# Shaping a nanobody against ribosomal protein bS20

The target is small ribosomal subunit protein bS20 from a Gemmatimonadota bacterium.

Target sequence: MPKMKSAKKSLRKSYEQRDRNKHITSTMRSAIKQVREAADATGGQEALARAISVIDVSQKKGVIHKNTASRYKSRLTHFVRGLG

Starting nanobody, numbered sequentially along the chain: QVQLQESGGGLVQAGDSLRLSCAASGRTSSILYVGWFRQAPGKEREFVAGINMRRPITHYADFVKGRFTISRDNVKNTVYLQMNSLKPEDTAVYYCAALLRGGRYSLESSYNYWGQGTQVTVSS

The predicted pose of the binder on its target:
């Protein structure tokens, strides 16, 4: 059934895209968690730099909107400043 | 260059309290964060509570649920873990550890110096 081949291909690509988005989201959430788990300001600044990079990649790949990315970065930056 | 000595462990009944002490000596001004970990027989060592040595910042594992309180006395270079409402599942060897460089408070590899541990046993 030629029509069934097209629907089957479309469904497989949808699952593959969802898997990629899940990985990007998981990587971003892990990076954010590492900032919030920083014991001190030095470790916090190092984790913050990595989280900013991961958030920027997530935005570029369309997983999150630019406003969401800016909000995450702002909140994490303020958090790290409170570590001293 | 930093030495840590735990004390205050023992055998108690469920519902009792204990206060653990972690006395630091050596280059104590270099310590940024002190954490308490515990290890039950056959289990991995897990984070319990920790305290920043320079800011009024503390952290607790979820299983603590307000039962434990960490505090510090900078004059004595000592960190305390007040453990209330103890349960049999709190039975473990408790270790204090000192973090001198940046790191994650819940991650064992972030800590540079470790005490030898003190046994806490909670009977039902």
């Amino acid at each position: 059934m030629p029509k069934m081949k097209s629907a089957k291909k479309s469904l497989r690509k949808s699952y593959e895209q969802r898997d990629r988005n899940k990985h990007i989201t998981s990587t971003m959430r892990s990076a954010i968690k590492q900032v919030r788990e920083a014991a001190d300001a030095t470790g916090g600044q190092e984790a913050l730099a990595r989280a900013i990079s991961v958030i920027d990649v997530s935005q570029k790949k369309g997983v999150i909107h630019k406003n969401t990315a800016s909000r995450y970065k702002s909140r994490l930056t303020h958090f790290v400043r409170g570590l001293g | 260059q930093v030495q840590l000595q735990e004390s205050g462990g023992g055998l108690v009944q469920a519902g009792d309290s204990l206060r653990l002490s972690c006395a630091a000596s050596g280059r104590t001004s270099s310590i940024l964060y002190v954490g308490w970990f515990r290890q039950a027989p056959g289990k991995e060592r897990e984070f319990v509570a920790g305290i920043n040595m320079r800011r009024p910042i503390t952290h607790y594992a979820d299983f603590v649920k307000g039962r434990f309180t960490i505090s510090r006395d900078n004059v004595k270079n000592t960190v305390y873990l007040q453990m209330n409402s103890l349960k049999p599942e709190d039975t473990a060897v408790y270790y204090c550890a000192a973090l001198l460089r940046g790191g994650r408070y819940s991650l064992e590899s972030s800590y540079n110096y470790w005490g030898q541990g003190t046994q806490v046993t909670v009977s039902s």

All structures and effects on binding described here come from computer prediction, not laboratory measurement.

## Along the target's Glu37 to Asp40 stretch

The binder's CDR3 residue Leu99 rests against target Ala39. Would L99I change predicted binding compared with the starting design?

Yes, it becomes much stronger, and this candidate is now the working design. Ile99 only grazes target Ala39 and Asp40, and binder Ser106 loses its hydrogen bond to target Glu37. These contacts do not explain the gain, though branching nearer the backbone might steady CDR3.

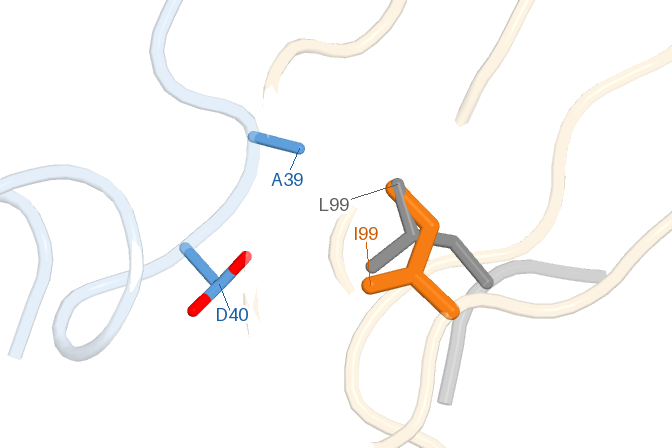
L99I beside target Ala39 and Asp40, with the old side chain gray, the new one orange and target residues blue. Here and below, any dashes link polar atoms that lie close in one sampled model; only those that persist from model to model count as bonds in the text.

In CDR2, Arg55 hydrogen-bonds to the backbone of target Gly82 and lies against Gly84. In CDR3, Tyr105 pairs backbones with target Glu37 and packs against Glu37 and Ala39. Could R55N with Y105R weaken the modelled interaction?

Unlikely; it stays similar, and neither replacement is kept. Asn55 preserves the Gly82 bond, while Arg105 keeps the tyrosine's contacts and bonds to the target's Arg36 backbone. Binder Asn52 gains a bond to the target's Leu83 backbone. Retaining the main contacts may explain the tie.

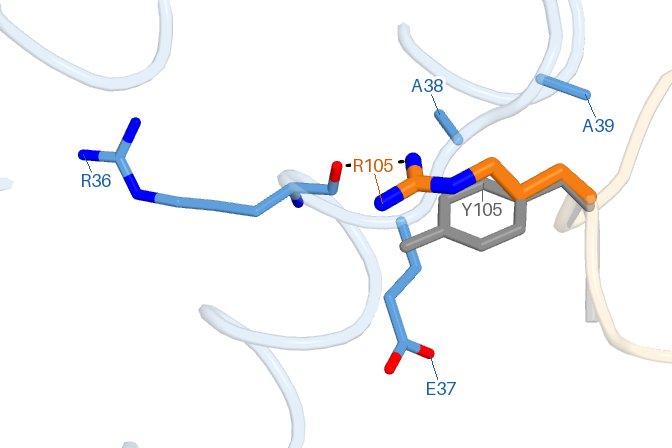
Y105R with target Arg36, Glu37, Ala38 and Ala39.

CDR3's Arg104 lies along target Gln34 and Glu37, forming a salt bridge with the latter. Which direction does predicted binding move with R104V?

Sharply downward. Val104 still touches Glu37 but loses both the salt bridge and the Gln34 contact, and the return of binder Ser106's bond to Glu37 does not compensate. Valine is probably too short and nonpolar for this polar helix surface.

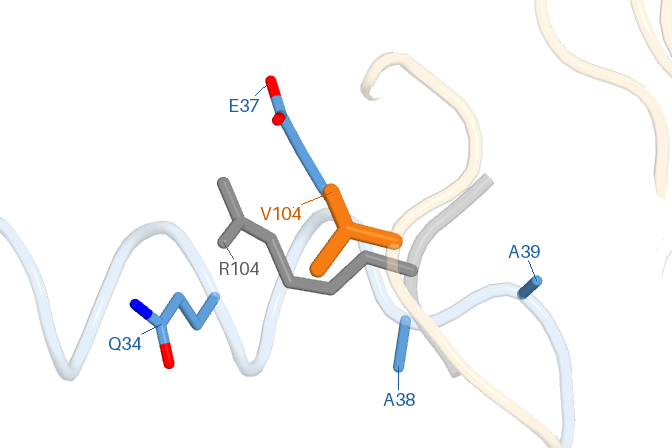
R104V with target Gln34, Glu37, Ala38 and Ala39.

Through its backbone, CDR3's Gly103 hydrogen-bonds to the target's Ala39 backbone and to Asp40. Would G103K leave the binder holding the target any differently in the model?

Yes, far more weakly. No reliable bound arrangement emerges, so new contacts cannot be read. Glycine probably allows a close approach or backbone bend that lysine cannot match, even with an acidic partner nearby.

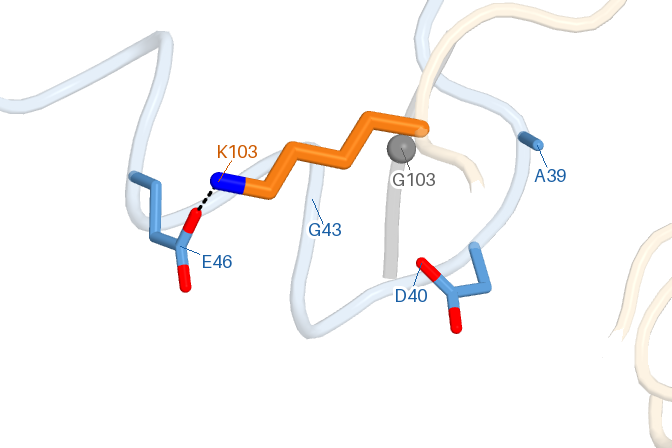
G103K with target Ala39, Asp40, Gly43 and Glu46.

Binder Tyr105 pairs backbones with target Glu37 and covers Glu37 and Ala39. Could Y105W weaken the predicted interaction?

Yes, it likely does. Trp105 keeps those contacts and adds a side-chain bond to the Glu37 backbone, and binder Ser106 bonds to Glu37 again. However, binder Gly103 loses its bond to target Asp40, and binder Arg104 sits near the similarly charged target Lys33. The larger ring may shift its neighbours unfavorably in this version of the loop.

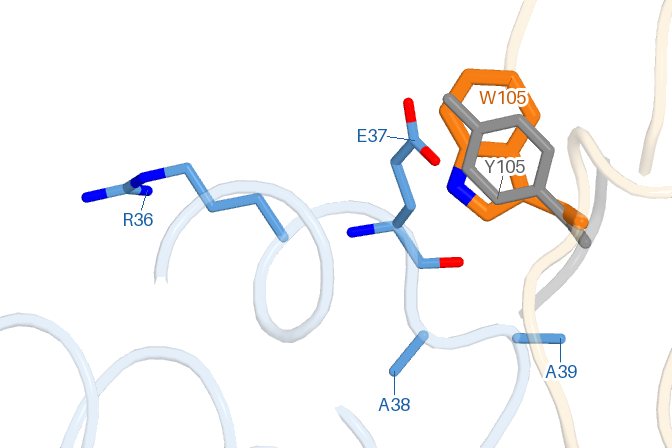
Y105W with target Arg36, Glu37, Ala38 and Ala39.

Binder Ile99 brushes target Ala39 and Asp40, while binder Arg104 lies against target Gln34 and forms its salt bridge with Glu37. Which way does computed binding move with I99V and R104K?

Downward. Val99 skims only Asp40, and Lys104 loses the salt bridge, making just faint contact with Gln34 and Glu37 through Ala39. Positive charge alone seems insufficient at 104, although either replacement could cause the decline.

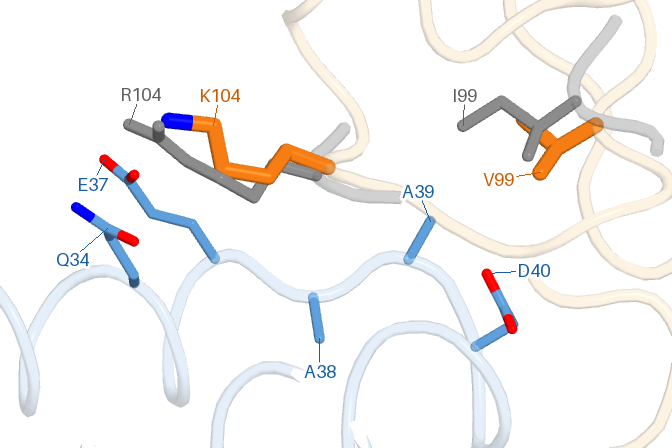
R104K and I99V with target Gln34 and Glu37 through Asp40.

Binder Gly103 bonds to target Ala39 and Asp40, and binder Tyr105 bonds to target Glu37 while covering Ala39. Would G103L with Y105T alter predicted binding?

Yes, it becomes far weaker, and the model cannot place the binder with confidence. Leucine may obstruct the close backbone approach, as suspected for lysine, while threonine offers less packing surface than tyrosine. Their effects cannot be separated.

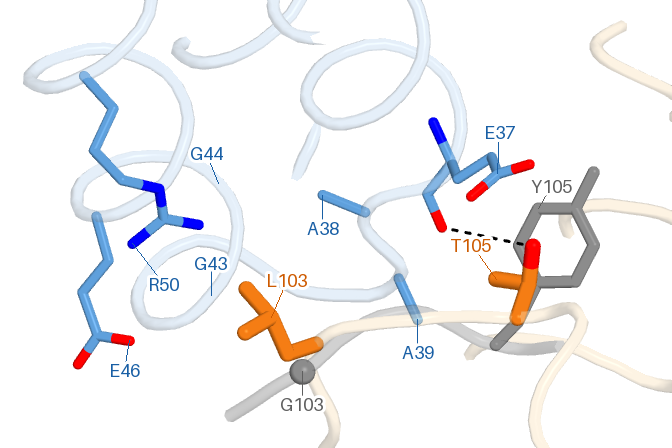
G103L and Y105T with target Glu37, Ala38, Ala39 and nearby residues.

## Around the target's loop and flanking helices

CDR2's His59 lightly touches target Ala38, and CDR3's Arg101 lightly touches target Thr42. Could H59Y with R101N weaken the modelled interaction?

Yes, severely, leaving no trustworthy bound structure. Such faint original contacts do not explain the loss. Tyrosine might crowd the interface, or asparagine might alter the shape of CDR3.

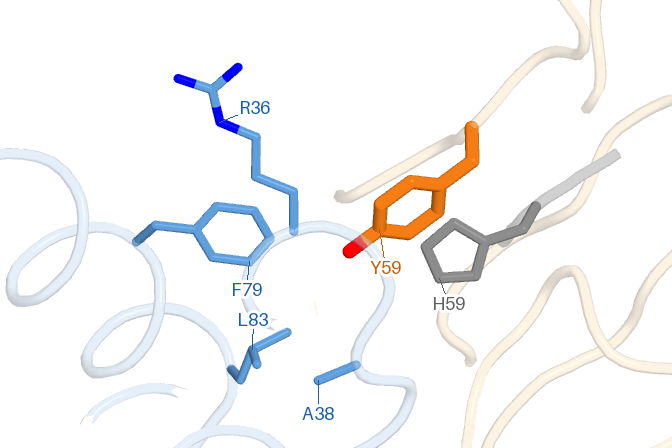
H59Y with target Arg36, Ala38, Phe79 and Leu83.

CDR1's Leu32 sits against target Asp40, while binder Arg104 contacts target Gln34 and pairs its charge with Glu37. Which direction does predicted binding take with L32S and R104Q?

Upward, and both replacements enter the working design. Ser32 stays against Asp40 and hydrogen-bonds to it. Gln104 keeps the packing and trades the salt bridge for a hydrogen bond to Glu37.

Nearby, binder Arg101 settles onto target Thr42, binder Ser106 bonds to Glu37, and the backbone bond to Asp40 passes from binder Gly103 to Gly102. A hydroxyl plausibly suits Asp40 better than a hydrocarbon does, and the salt bridge appears dispensable, but neither replacement can be credited alone.

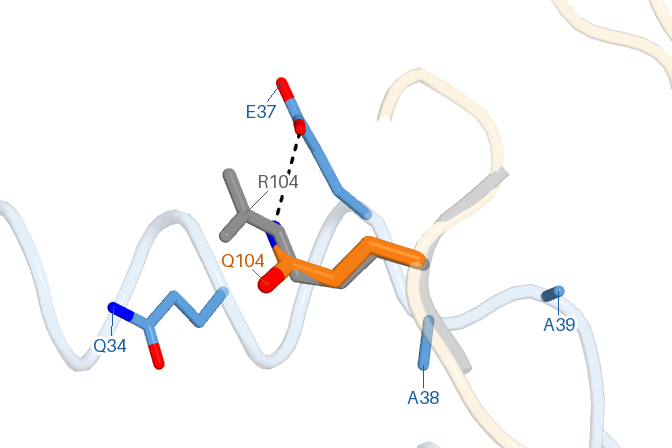
R104Q with target Gln34, Glu37, Ala38 and Ala39.

Binder Tyr105 still lies over target Glu37 and Ala39, whereas CDR3's Leu107 has no lasting target contact. Would Y105W with L107D make any difference to computed binding?

Yes, it strengthens, and both are carried forward. Trp105 again adds a bond to the Glu37 backbone, while Asp107 makes no consistent contact. Binder Gln104 switches its hydrogen bond from Glu37 to the target's Gln34 backbone.

Tryptophan alone was unfavorable earlier, so context seems to matter. Asp107 may contribute indirectly, or the earlier replacements at 32 and 104 may accommodate the ring.

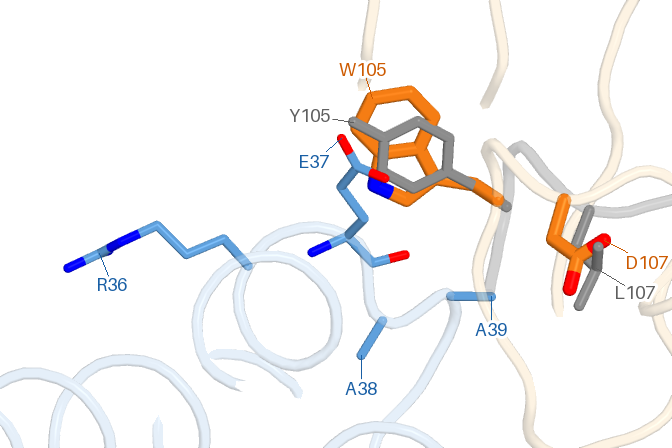
Y105W and L107D with target Arg36 through Ala39.

The backbone of binder Gly102 bonds to target Asp40. Binder Gln104 bonds to target Gln34 and lies along it and Glu37. Could G102P with Q104E weaken the predicted interaction?

Yes, greatly, and no dependable placement is found. Proline lacks the backbone hydrogen that glycine can donate and restricts the loop's shape, while glutamate would bring negative charge beside Glu37. Either could be responsible.

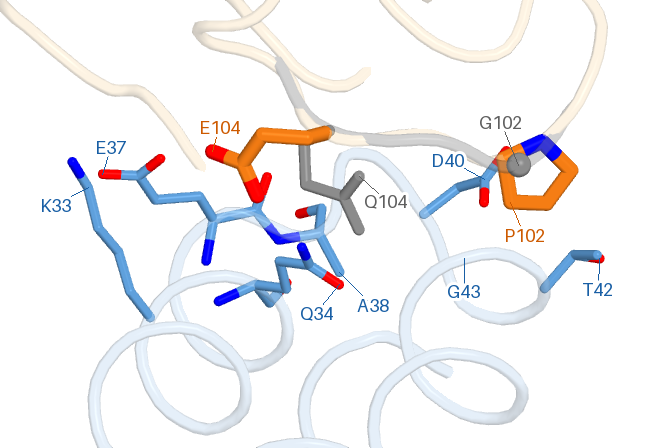
Q104E and G102P overlaid on the working design's pose, with target Lys33, Gln34, Glu37, Asp40 and Thr42.

## Target Ala39 and its surroundings

CDR1's Tyr33 and CDR3's Ile99 both now press against target Ala39. Which way does modelled binding move with Y33F and I99V?

Downward. Phe33 touches Ala39 and Asp40, but Val99 has no stable target contact. Although binder Gly103 regains its Asp40 bond, binder Arg101 leaves target Thr42 and binder Gln104 leaves target Gln34. Both candidates containing Val99 decline, hinting that valine is too small, but neither tests it alone.

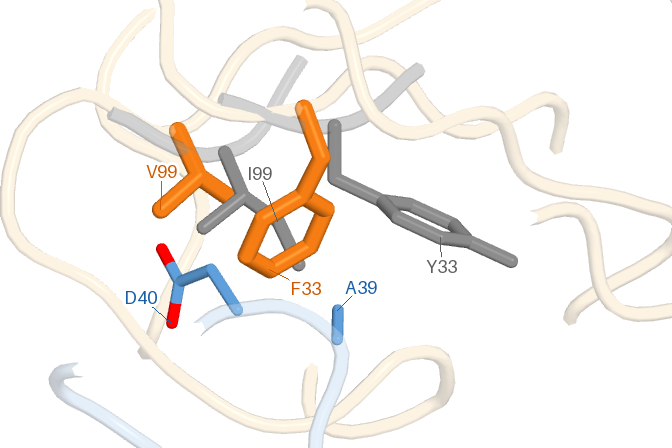
Y33F and I99V with target Ala39 and Asp40.

The ring of binder Tyr33 lies against target Ala39. Would Y33S change how tightly the binder is expected to hold?

Yes, it holds more weakly. Ser33 hydrogen-bonds to the Ala39 backbone instead of packing against the residue. Binder Trp105 moves its side-chain bond from target Glu37 to the Ala38 backbone, and binder Gly103 bonds to Asp40. Covering alanine's methyl group is probably worth more than the new polar contacts.

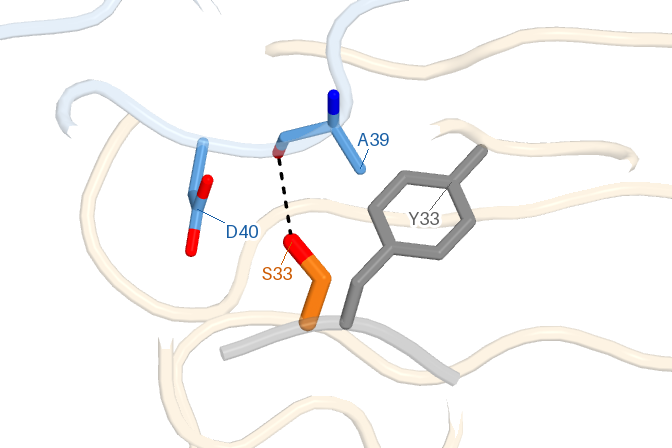
Y33S with target Ala39 and Asp40.

Binder Arg55 now only skims target Arg81 through Gly84, and binder Gly102 bonds through its backbone to target Asp40. Could R55Q with G102V weaken the computed interaction?

Yes, drastically, with no credible docked structure. Asparagine at 55 was tolerated in an earlier pair, so suspicion falls on Val102, which may crowd the turn or restrict its bend. That remains an inference, since Gly102 is never replaced alone.

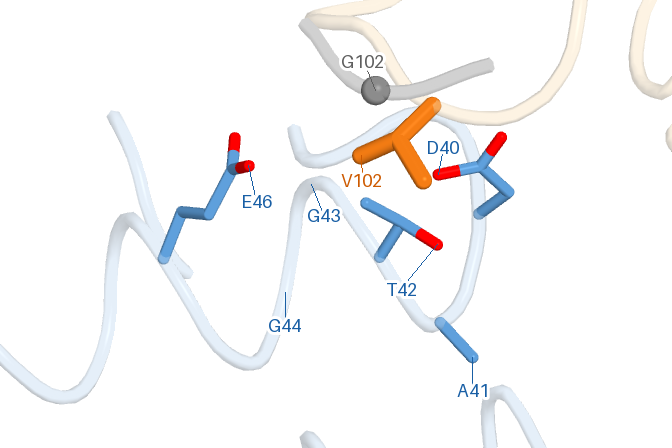
G102V overlaid on the working design's pose, with target Asp40 through Gly44 and Glu46.

Binder Gln104 bonds to the target's Gln34 backbone and packs along Gln34 and Glu37. Binder Trp105 bonds to the Glu37 backbone and covers Glu37 and Ala39. Which direction does predicted binding move with Q104L and W105R?

Downward. Leu104 preserves the packing, but its side chain cannot hydrogen-bond. Arg105 keeps the backbone pairing with Glu37 and redirects its side-chain bond to target Arg36, leaving Ala39. The lost bond at 104, the lost cover over Ala39, or both may account for the decline.

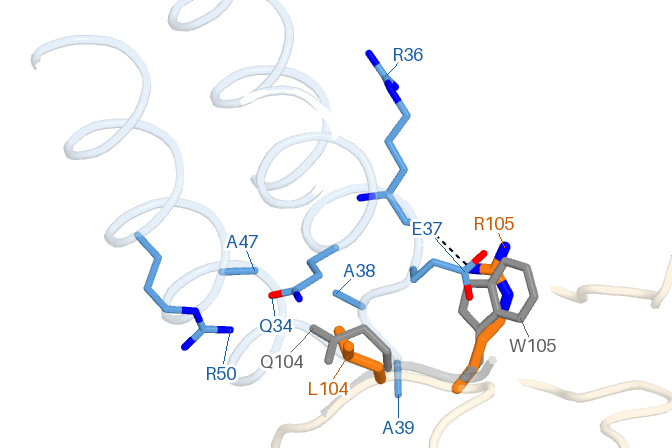
Q104L and W105R with target Gln34 and Arg36 through Ala39.

Binder Tyr33 packs against target Ala39, and binder Gly103 pairs with that alanine's backbone. Would Y33D with G103L affect modelled binding?

Yes, it becomes much weaker, and the binder's position is uncertain. Aspartate removes the ring and would put negative charge near target Asp40. Leucine may be damaging by itself, since every candidate that replaces Gly103 falls steeply.

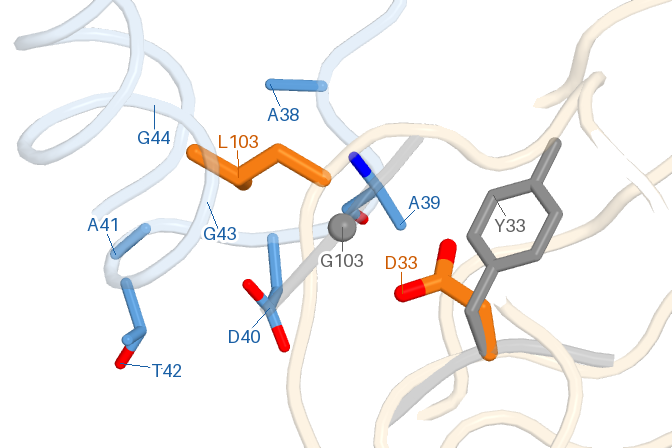
G103L and Y33D overlaid on the working design's pose, with target Ala38 through Gly44.

## The edges at target Thr42 and Leu83

Binder Arg101 leans on target Thr42. Could R101K weaken the predicted interaction?

Unlikely; it stays about level, and the working design keeps arginine. Lys101 makes the same contact, suggesting that either long, positively charged side chain serves here.

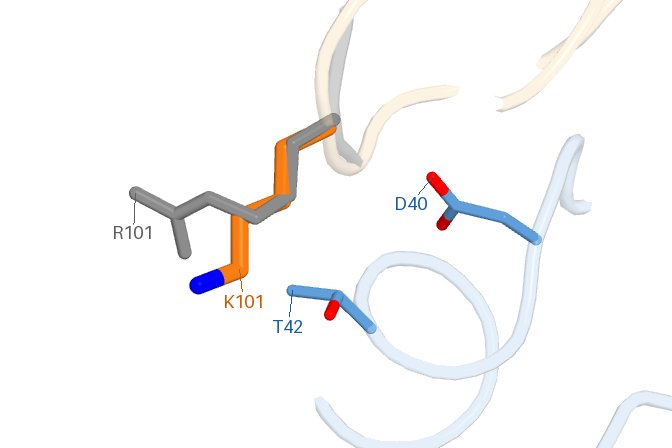
R101K with target Asp40 and Thr42.

CDR2's Ile57 packs against target Leu83. Which way does computed binding move with I57L?

Essentially nowhere, so isoleucine stays. Leu57 also packs against Leu83, and this hydrophobic contact seems indifferent to where the side chain branches.

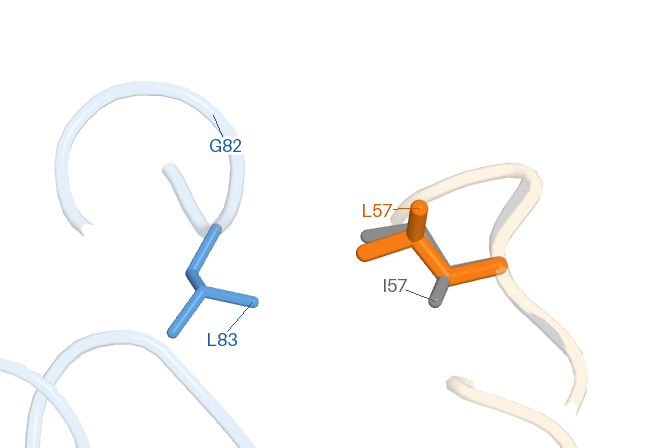
I57L with target Gly82 and Leu83.

## The whole interface

The best design overall carries L32S, L99I, R104Q, Y105W and L107D. It is predicted to bind far better than the starting nanobody, with a confidently modelled interface.

Final sequence: QVQLQESGGGLVQAGDSLRLSCAASGRTSSISYVGWFRQAPGKEREFVAGINMRRPITHYADFVKGRFTISRDNVKNTVYLQMNSLKPEDTAVYYCAAILRGGQWSDESSYNYWGQGTQVTVSS

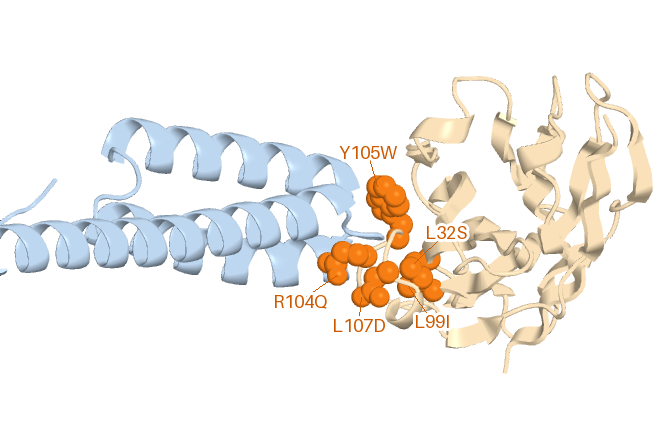
The final complex, with the target pale blue, the binder pale orange and the side chains that differ from the start shown as orange spheres.

The predictions favor a binder built around the target's Glu37 to Asp40 stretch. Target Ala39 is best surrounded by Tyr33, Ile99 and a large aromatic residue at 105, with its backbone bonded to binder Asn52 and Gly103. Tryptophan at 105 is favored only in the design that also has Ser32, Gln104 and Asp107.

The acidic target residues are served by hydrogen-bond donors: binder Ser32 and the Gly102 backbone for Asp40, and binder Ser106 for Glu37. Position 104 appears to need a long polar side chain that lies along Gln34 and Glu37 and bonds to one of them, as glutamine or arginine does. At the edges, arginine or lysine at 101 suits target Thr42, and isoleucine or leucine at 57 suits target Leu83.

The predictions argue against replacing Gly103, putting serine at 33 or putting valine at 104. On less direct evidence from paired replacements, they also discourage replacing Gly102, shrinking Ile99, combining H59Y with R101N, and placing acidic side chains at 33 or 104, near the target's own negative charges.